User: The target is a YdhG-like domain-containing protein from Lacticaseibacillus: MGSLAEWYQRIPTPDDLTRVESLFANMQAQFPQLKLEFKWNQPMFTDHGTFIMGFNPSKKHLAVAIEPQTMTRFIPQIDKAGYDHSQIIRFPWHKPLDEQLIHDLIAYTIDQKKDATTFWQR

The starting minibinder is: QEEEEEEIVKKIFSEFYKKMKKLLKGAKDAEEFEEIIDEMLDQFVKYLEKNDLFDEQEYILEFANSVLQ

This is the structural model for those sequences.
């Protein structure tokens, strides 16, 4: 039985925790329509019941999940920032957290899914 | 130990991926499609918990995205 409180405990350091808490607060302030939900043992942003962005920490990075269409659109920016990616983006704890990139990913996804009626984009 | 855990997760990921792709091919509408994804993600989460693979939870949504691609 997982909880958001238990999820926060998996973040490596107090400074890393502060960065994540600030990120969530800043994105919710900039996108008031976002809902922070807890599903499949992780927090995720949703908008009108559709998936926007999910989060999981590991020892060396914050993993950020976005859908394939958003990934494809942002590969040049992600590569320029030097972040490793597969079907998730890995933000190393030892580098600054690029909140502007995260903001842009969220904004694009919200716009792309404004008329969506299902959780996942097909 | 960490290297061994990663290899285990990659193997299980491949098995769940194959199963989910097969099930999704049989989905008759959007509702059934979403139900299959939900069930498979629940099973993956339970597998990781049962085997104490807590550092590997980032693969949960990577798995979903791989299938959706």
């Amino acid at each position: 039985m997982g909880s958001l409180a238990e999820w926060y405990q998996r973040i490596p350091t107090p400074d890393d925790l502060t960065r994540v808490e600030s990120l969530f607060a800043n994105m919710q302030a900039q996108f008031p329509q976002l809902k922070l939900e807890f599903k499949w043992n992780q927090p995720m942003f949703t908008d009108h019941g559709t998936f926007i962005m999910g989060f999981n920490p590991s020892k060396k990075h914050l993993a950020v999940a976005i859908e394939p269409q958003t990934m494809t659109r942002f590969i040049p920016q992600i590569d320029k920032a030097g972040y490793d990616h597969s079907q998730i983006i890995r933000f190393p704890w030892h580098k600054p957290l690029d909140e502007q990139l995260i903001h842009d990913l969220i904004a694009y996804t919200i716009d792309q899914k404004k008329d969506a009626t299902t959780f996942w984009q097909r | 130990q960490e290297e061994e855990e990663e290899e285990i997760v990659k193997k299980i990921f491949s098995e769940f991926y194959k199963k989910m792709k097969k099930l999704l091919k049989g989905a008759k509408d959007a509702e059934e499609f979403e139900e299959i994804i939900d069930e498979m993600l629940d099973q993956f989460v339970k597998y990781l918990e049962k085997n104490d693979l807590f550092d590997e939870q980032e693969y949960i949504l990577e798995f979903a995205n791989s299938v959706l691609q």

Where do they meet?

Model: The binder's second and third helices cover a site containing the target's aromatic Trp40, Phe51 and Trp120, bordered by its basic Arg10, Lys59, Arg90 and Arg122. All structures and binding effects here are computed, not measured.

User: What are the binder swaps Asp55 to Pro and Ile60 to Val likely to do to binding? Asp55 salt-bridges target Lys59, and Ile60 grazes target Trp40 and Gln42.

Model: Likely diminish it. Val60 still grazes the same residues, but Pro55 has no lasting contact. Losing the charge pair is the probable cost.

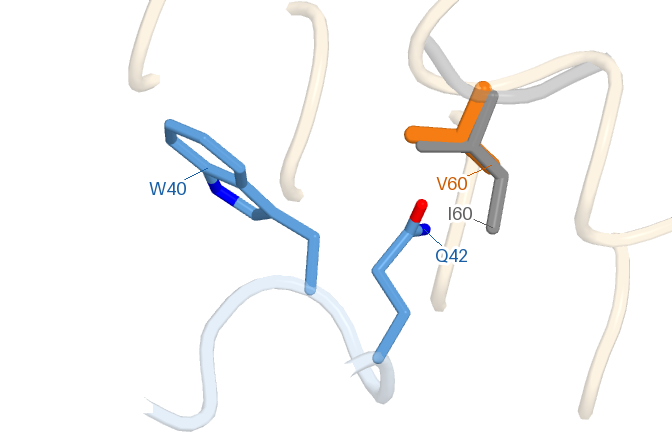
Ile60 to Val beside target Trp40 and Gln42, with old side chain gray, new orange and target residues blue. In every panel, a dashed line is a polar contact in that particular model; only those that persist from model to model count as bonds in the text.

User: How do Asp38 to Tyr, Val45 to Leu and Gln57 to Gly affect the bound state? Asp38 brushes target Trp40, Val45 rests on it, and Gln57 meets target Arg10, Asn41 and Asn56.

Model: It is predicted to be greatly destabilised. No reliable binding arrangement emerges, so contacts can't explain it. Crowding around target Trp40 or a helix loosened by glycine are possibilities.

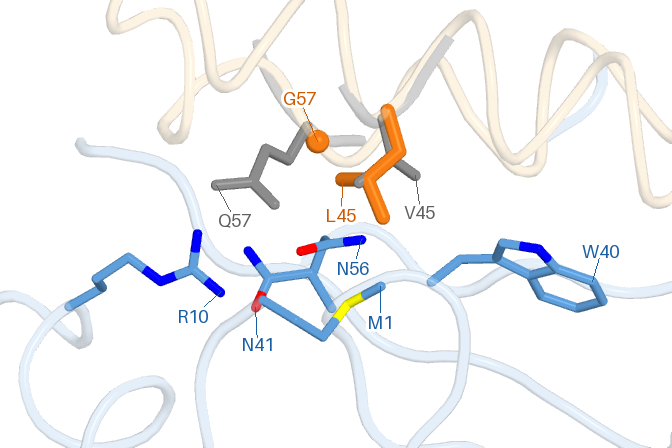
Gln57 to Gly and Val45 to Leu, with target Arg10, Trp40, Asn41 and Asn56.

User: I need to at least match the current lead. Does Glu62 to Met with Ala64 to Gly clear that bar? Glu62 hydrogen-bonds target Ser86 and salt-bridges target Arg90; Ala64 touches target Trp120.

Model: No, it is predicted to fall far short. Met62 retains only packing on target Ile88, and Gly64 hardly reaches target Trp120. Lost polar bonds, thinner packing and a more flexible helix could each contribute.

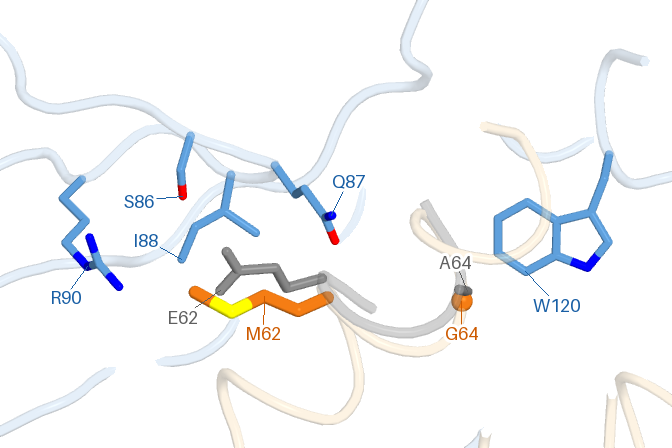
Glu62 to Met and Ala64 to Gly, with target Ser86, Arg90 and Trp120.

User: Do Phe33 to Tyr, Glu58 to Asp and Ile60 to Val improve or spoil binding? Phe33 lies against target Arg122, Glu58 bonds to target His61 and Arg90, and Ile60 is peripheral.

Model: They tend to spoil it, by prediction. Tyr33 and Val60 keep their predecessors' contacts. Asp58 holds target His61 but loses target Arg90 and Ala63, suggesting it is too short.

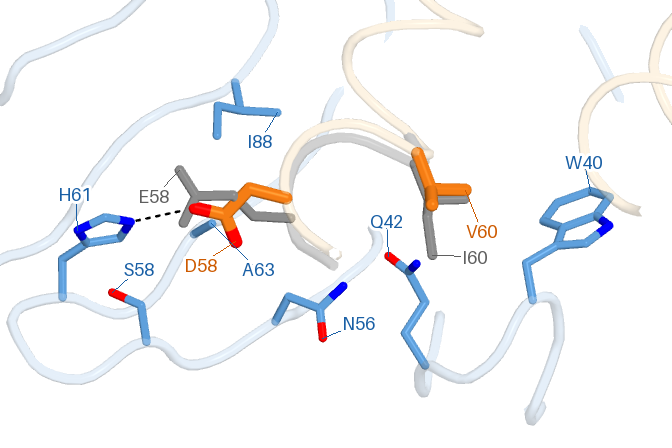
Glu58 to Asp and Ile60 to Val, with target Trp40, His61, Ala63 and Ile88.

User: How does Val45 to Ala with Asn65 to Phe stack up? Val45 touches target Trp40; Asn65 hydrogen-bonds target Ile66 and Gln87.

Model: Ahead in predicted binding, so it becomes the current lead. Phe65 spreads across target Phe51, Ala65, Ile66, Glu67, Pro68 and Trp120, plausibly filling a hydrophobic hollow. Ala45 still touches target Trp40, which now hydrogen-bonds binder Asp38, so either swap may help.

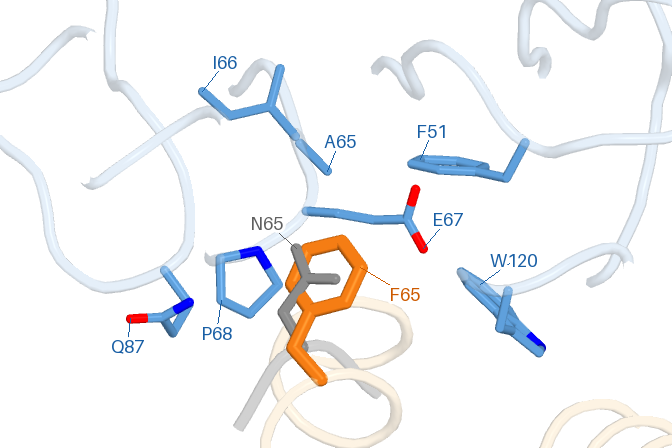
Asn65 to Phe, with target Phe51, Ala65, Pro68 and Trp120.

User: What are Phe54 to Tyr, Gln57 to Asn and Phe63 to Leu likely to do? Phe54 and Gln57 hydrogen-bond target Arg10, Gln57 also meets target Asn41 and Asn56, and Phe63 has no regular partner.

Model: Likely enhance binding, and all are carried forward. Tyr54 leans on target Arg10, Asn57 keeps just the backbone bond to target Asn56, and Leu63 stays unengaged. Binder Leu41 gains target Trp120 as binder Leu61 loses it. The contacts don't clearly explain the gain.

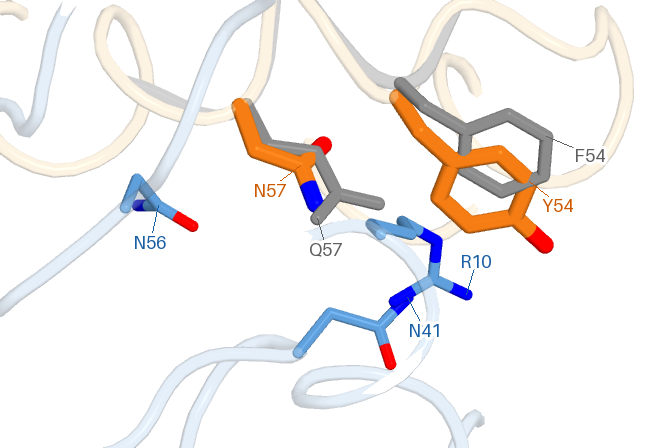
Gln57 to Asn and Phe54 to Tyr, with target Arg10, Asn41 and Asn56.

User: What is the impact of Lys46 to Arg and Tyr54 to Asp on the bound state? They currently touch target Met1 and Arg10, respectively.

Model: It is essentially unaltered in the prediction, and the lead stays. Arg46 loses its contact, while Asp54 touches target Arg10 and bonds to it through its own backbone. A ring seems unnecessary there.

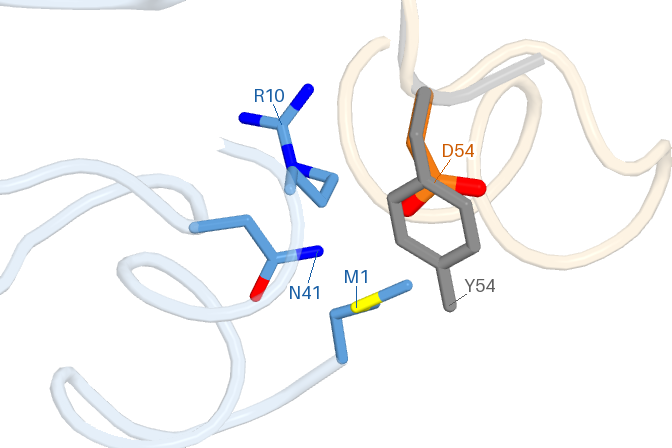
Tyr54 to Asp, with target Met1, Arg10 and Asn41.

User: Is Leu61 to Met with Glu62 to Arg at least as good as the lead? Leu61 sits among target Trp40, Gln42, Phe51 and Ala65; Glu62 bonds to target Ser86 and Arg90.

Model: Yes, it is predicted to surpass it, becoming the current lead. Flexible Met61 keeps those neighbours and adds target Trp120. Arg62 lies along target Gln87 and Ile88 with a backbone bond to Gln87, which also bonds to binder Ser66. Better packing may outweigh placing a positive charge near target Arg90.

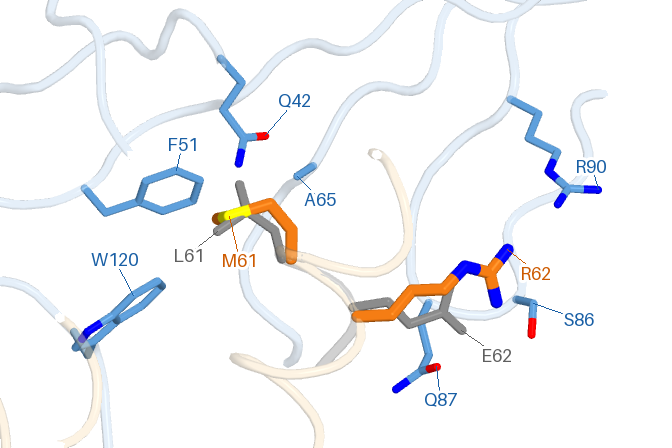
Leu61 to Met and Glu62 to Arg, with target Phe51, Gln87, Arg90 and Trp120.

User: Do Arg62 to His and Phe65 to Arg help or harm binding? Arg62 follows target Gln87 and Ile88, and Phe65 nestles between target Phe51, Pro68 and Trp120.

Model: They are expected to harm it severely. His62 still engages target Gln87, but Arg65 retains only target Pro68. A charged group probably suits that hydrophobic hollow poorly.

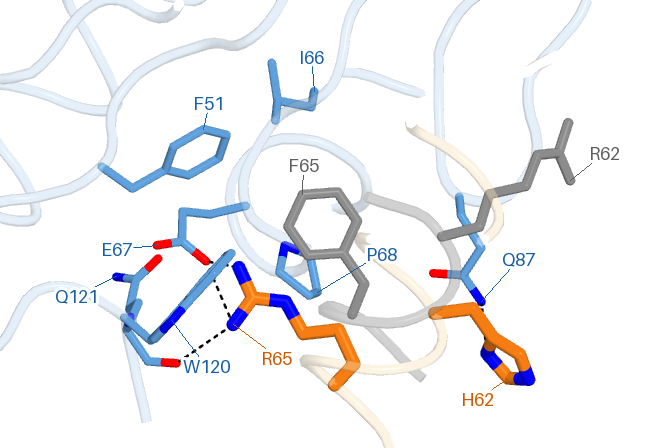
Phe65 to Arg and Arg62 to His, with target Phe51, Pro68, Gln87 and Trp120.

User: How does Phe33 to Gly with Glu49 to Gln compare? Phe33 touches target Arg122; Glu49 touches target Met1 and hydrogen-bonds target Asn41.

Model: Roughly level in predicted binding, so the lead stands. Gly33 scarcely meets target Arg122, and Gln49 keeps only target Met1. Both lost contacts appear dispensable.

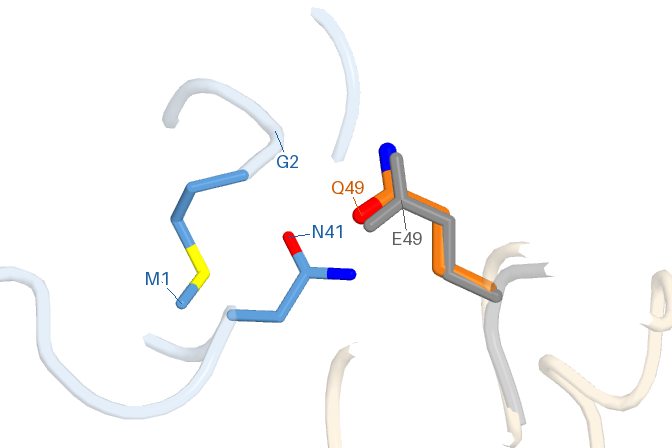
Glu49 to Gln, with target Met1, Gly2 and Asn41.

User: What might Glu34 to Asp and Asp42 to Ser do to binding? Glu34 lies along target Thr118 to Trp120, bonding to the Phe119 backbone; Asp42 skims target Trp40.

Model: Likely nothing, and neither is kept. Asp34 preserves the backbone bond and salt-bridges target Arg122, perhaps offsetting its lost packing. Ser42 remains marginal.

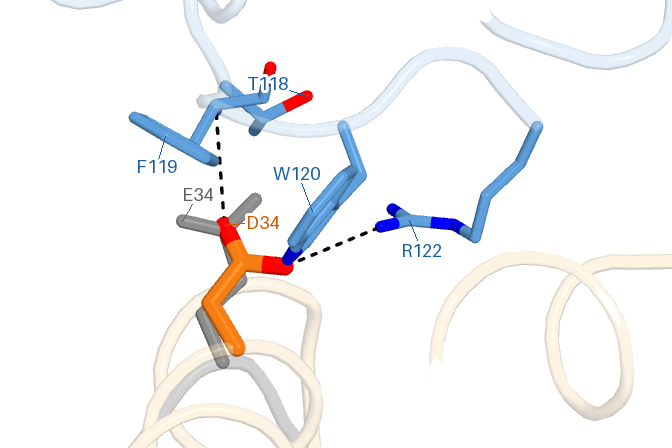
Glu34 to Asp, with target Thr118, Phe119, Trp120 and Arg122.

User: How do Glu34 to Arg and Ser66 to Asp affect the bound state? Glu34 holds that same stretch, and Ser66 hydrogen-bonds target Gln87.

Model: It is predicted to be destabilised. Arg34 loses the backbone bond and approaches target Lys39, where repulsion is plausible. Asp66 and binder Arg62 both lose their bonds to target Gln87, another possible cause.

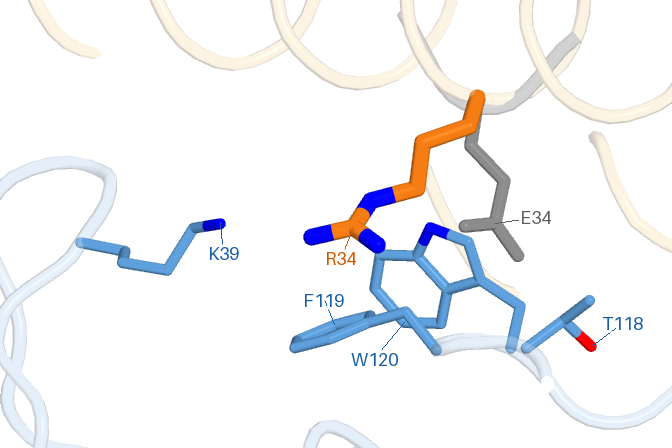
Glu34 to Arg, with target Lys39, Thr118, Phe119 and Trp120.

User: Does Ile60 to Tyr with Ala64 to Trp match the lead? Ile60 grazes target Trp40 and Gln42, and Ala64 sits against target Trp120.

Model: No, it falls far short in the prediction, with no dependable bound structure. The contacts are therefore unknown, though the large rings may simply not fit beside the target's tryptophans.

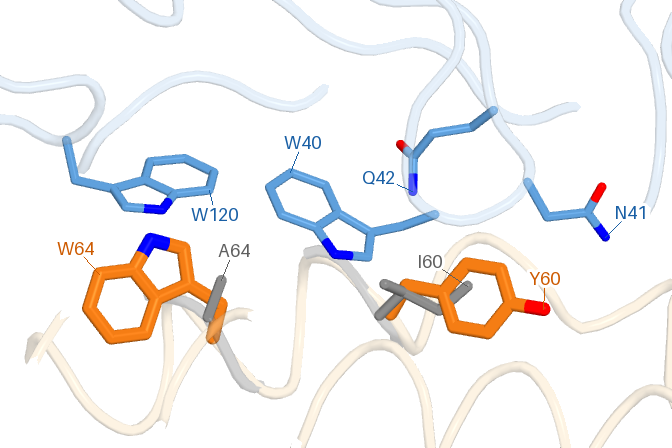
Ile60 to Tyr and Ala64 to Trp, with target Trp40, Gln42 and Trp120.

User: Do Phe33 to Tyr and Glu34 to Asn improve or spoil binding? Phe33 meets target Arg122, and Glu34 target Thr118 to Trp120.

Model: They are predicted to spoil it. Tyr33 keeps its contact, while Asn34 engages only target Trp120, and binder Asp38 loses its side-chain bond to target Trp40. Position 34 may prefer an acid, although the tyrosine isn't cleared.

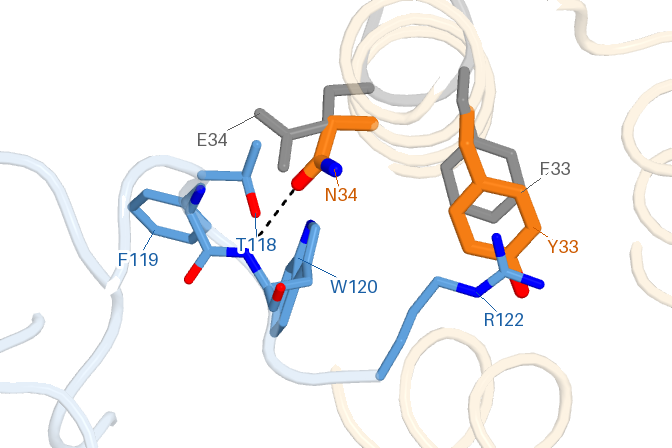
Glu34 to Asn and Phe33 to Tyr, with target Phe119, Trp120 and Arg122.

User: How do Glu31 to Lys, Phe33 to Met and Ile60 to Val stack up? Glu31 has no steady partner, Phe33 touches target Arg122, and Ile60 skims target Trp40 and Gln42.

Model: Roughly level by prediction, leaving the lead unchanged. Lys31 stays free, Met33 keeps target Arg122, and Val60 settles against target Trp40. This suggests Val60 is not what held back the earlier mutants containing it.

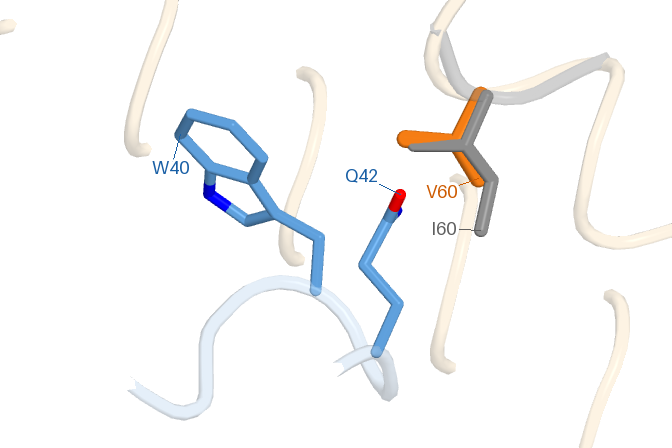
Ile60 to Val, with target Trp40 and Gln42.

User: What are Glu2 to Asp and Asp42 to Ala likely to do? Glu2 just reaches target Lys59 and Lys60, and Asp42 target Trp40.

Model: Likely nothing to binding, so the lead remains. Asp2 loses touch and Ala42 stays at the fringe; there was probably little to lose.

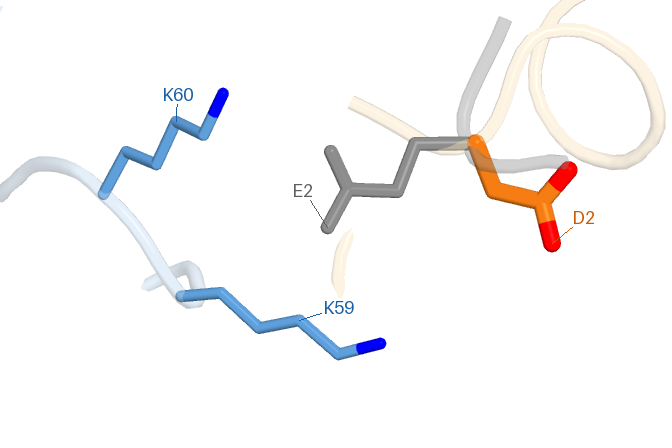
Glu2 to Asp, with target Lys59 and Lys60.

User: What do Phe33 to Tyr and Glu58 to Asp do to the bound state? Phe33 touches target Arg122; Glu58 bonds to target His61 and Arg90 and rests on target Ala63 and Ile88.

Model: It is predicted to be greatly destabilised. Tyr33 keeps its contact, but Asp58 retains only target Ala63, again suggesting too little reach. Still, every Tyr33 mutant ranks lower and Asp58 never appears without it, so the blame is uncertain.

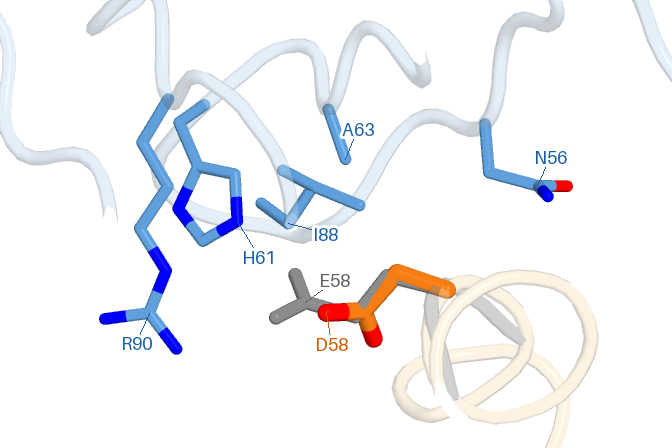
Glu58 to Asp, with target His61, Ala63, Ile88 and Arg90.

User: Which design is best overall?

Model: The one carrying Val45 to Ala, Phe54 to Tyr, Gln57 to Asn, Leu61 to Met, Glu62 to Arg, Phe63 to Leu and Asn65 to Phe. It is predicted to bind far better than the start, with a confidently modelled interface: QEEEEEEIVKKIFSEFYKKMKKLLKGAKDAEEFEEIIDEMLDQFAKYLEKNDLYDENEYIMRLAFSVLQ

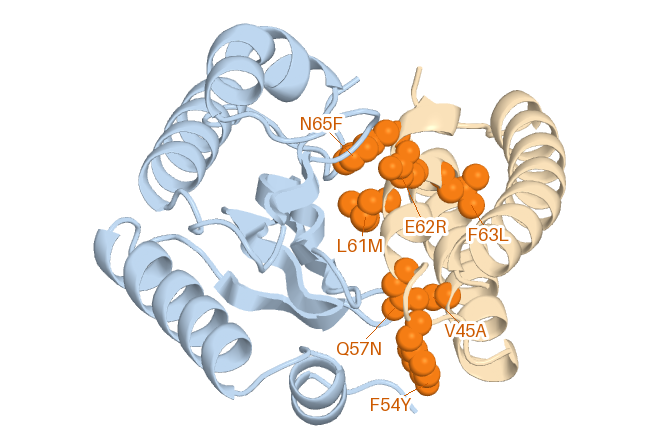
The final complex, target pale blue and binder pale orange, with changed side chains as orange spheres.

User: What does this target want from a binder?

Model: Swaps always come in groups, so individual roles are inferred. The predictions favor a hydrophobic centre: binder Phe65 and Met61 against target Phe51, Ala65 and Trp120, with small alanines at binder positions 45 and 64 beside the target's tryptophans.

Around it, they favor binder Glu58 reaching target His61 and Arg90, an acid at 34 by the target Phe119 backbone, Asp55 facing target Lys59, and Arg62 and Ser66 along target Gln87. Binder positions 2, 31, 42, 46, 49 and 54 look tolerant.

They disfavor charge at binder position 65, arginine or asparagine at 34, a shortened 58, proline at 55, glycine at 57 or 64, bulky rings at 38, 60 or 64, and possibly tyrosine at 33.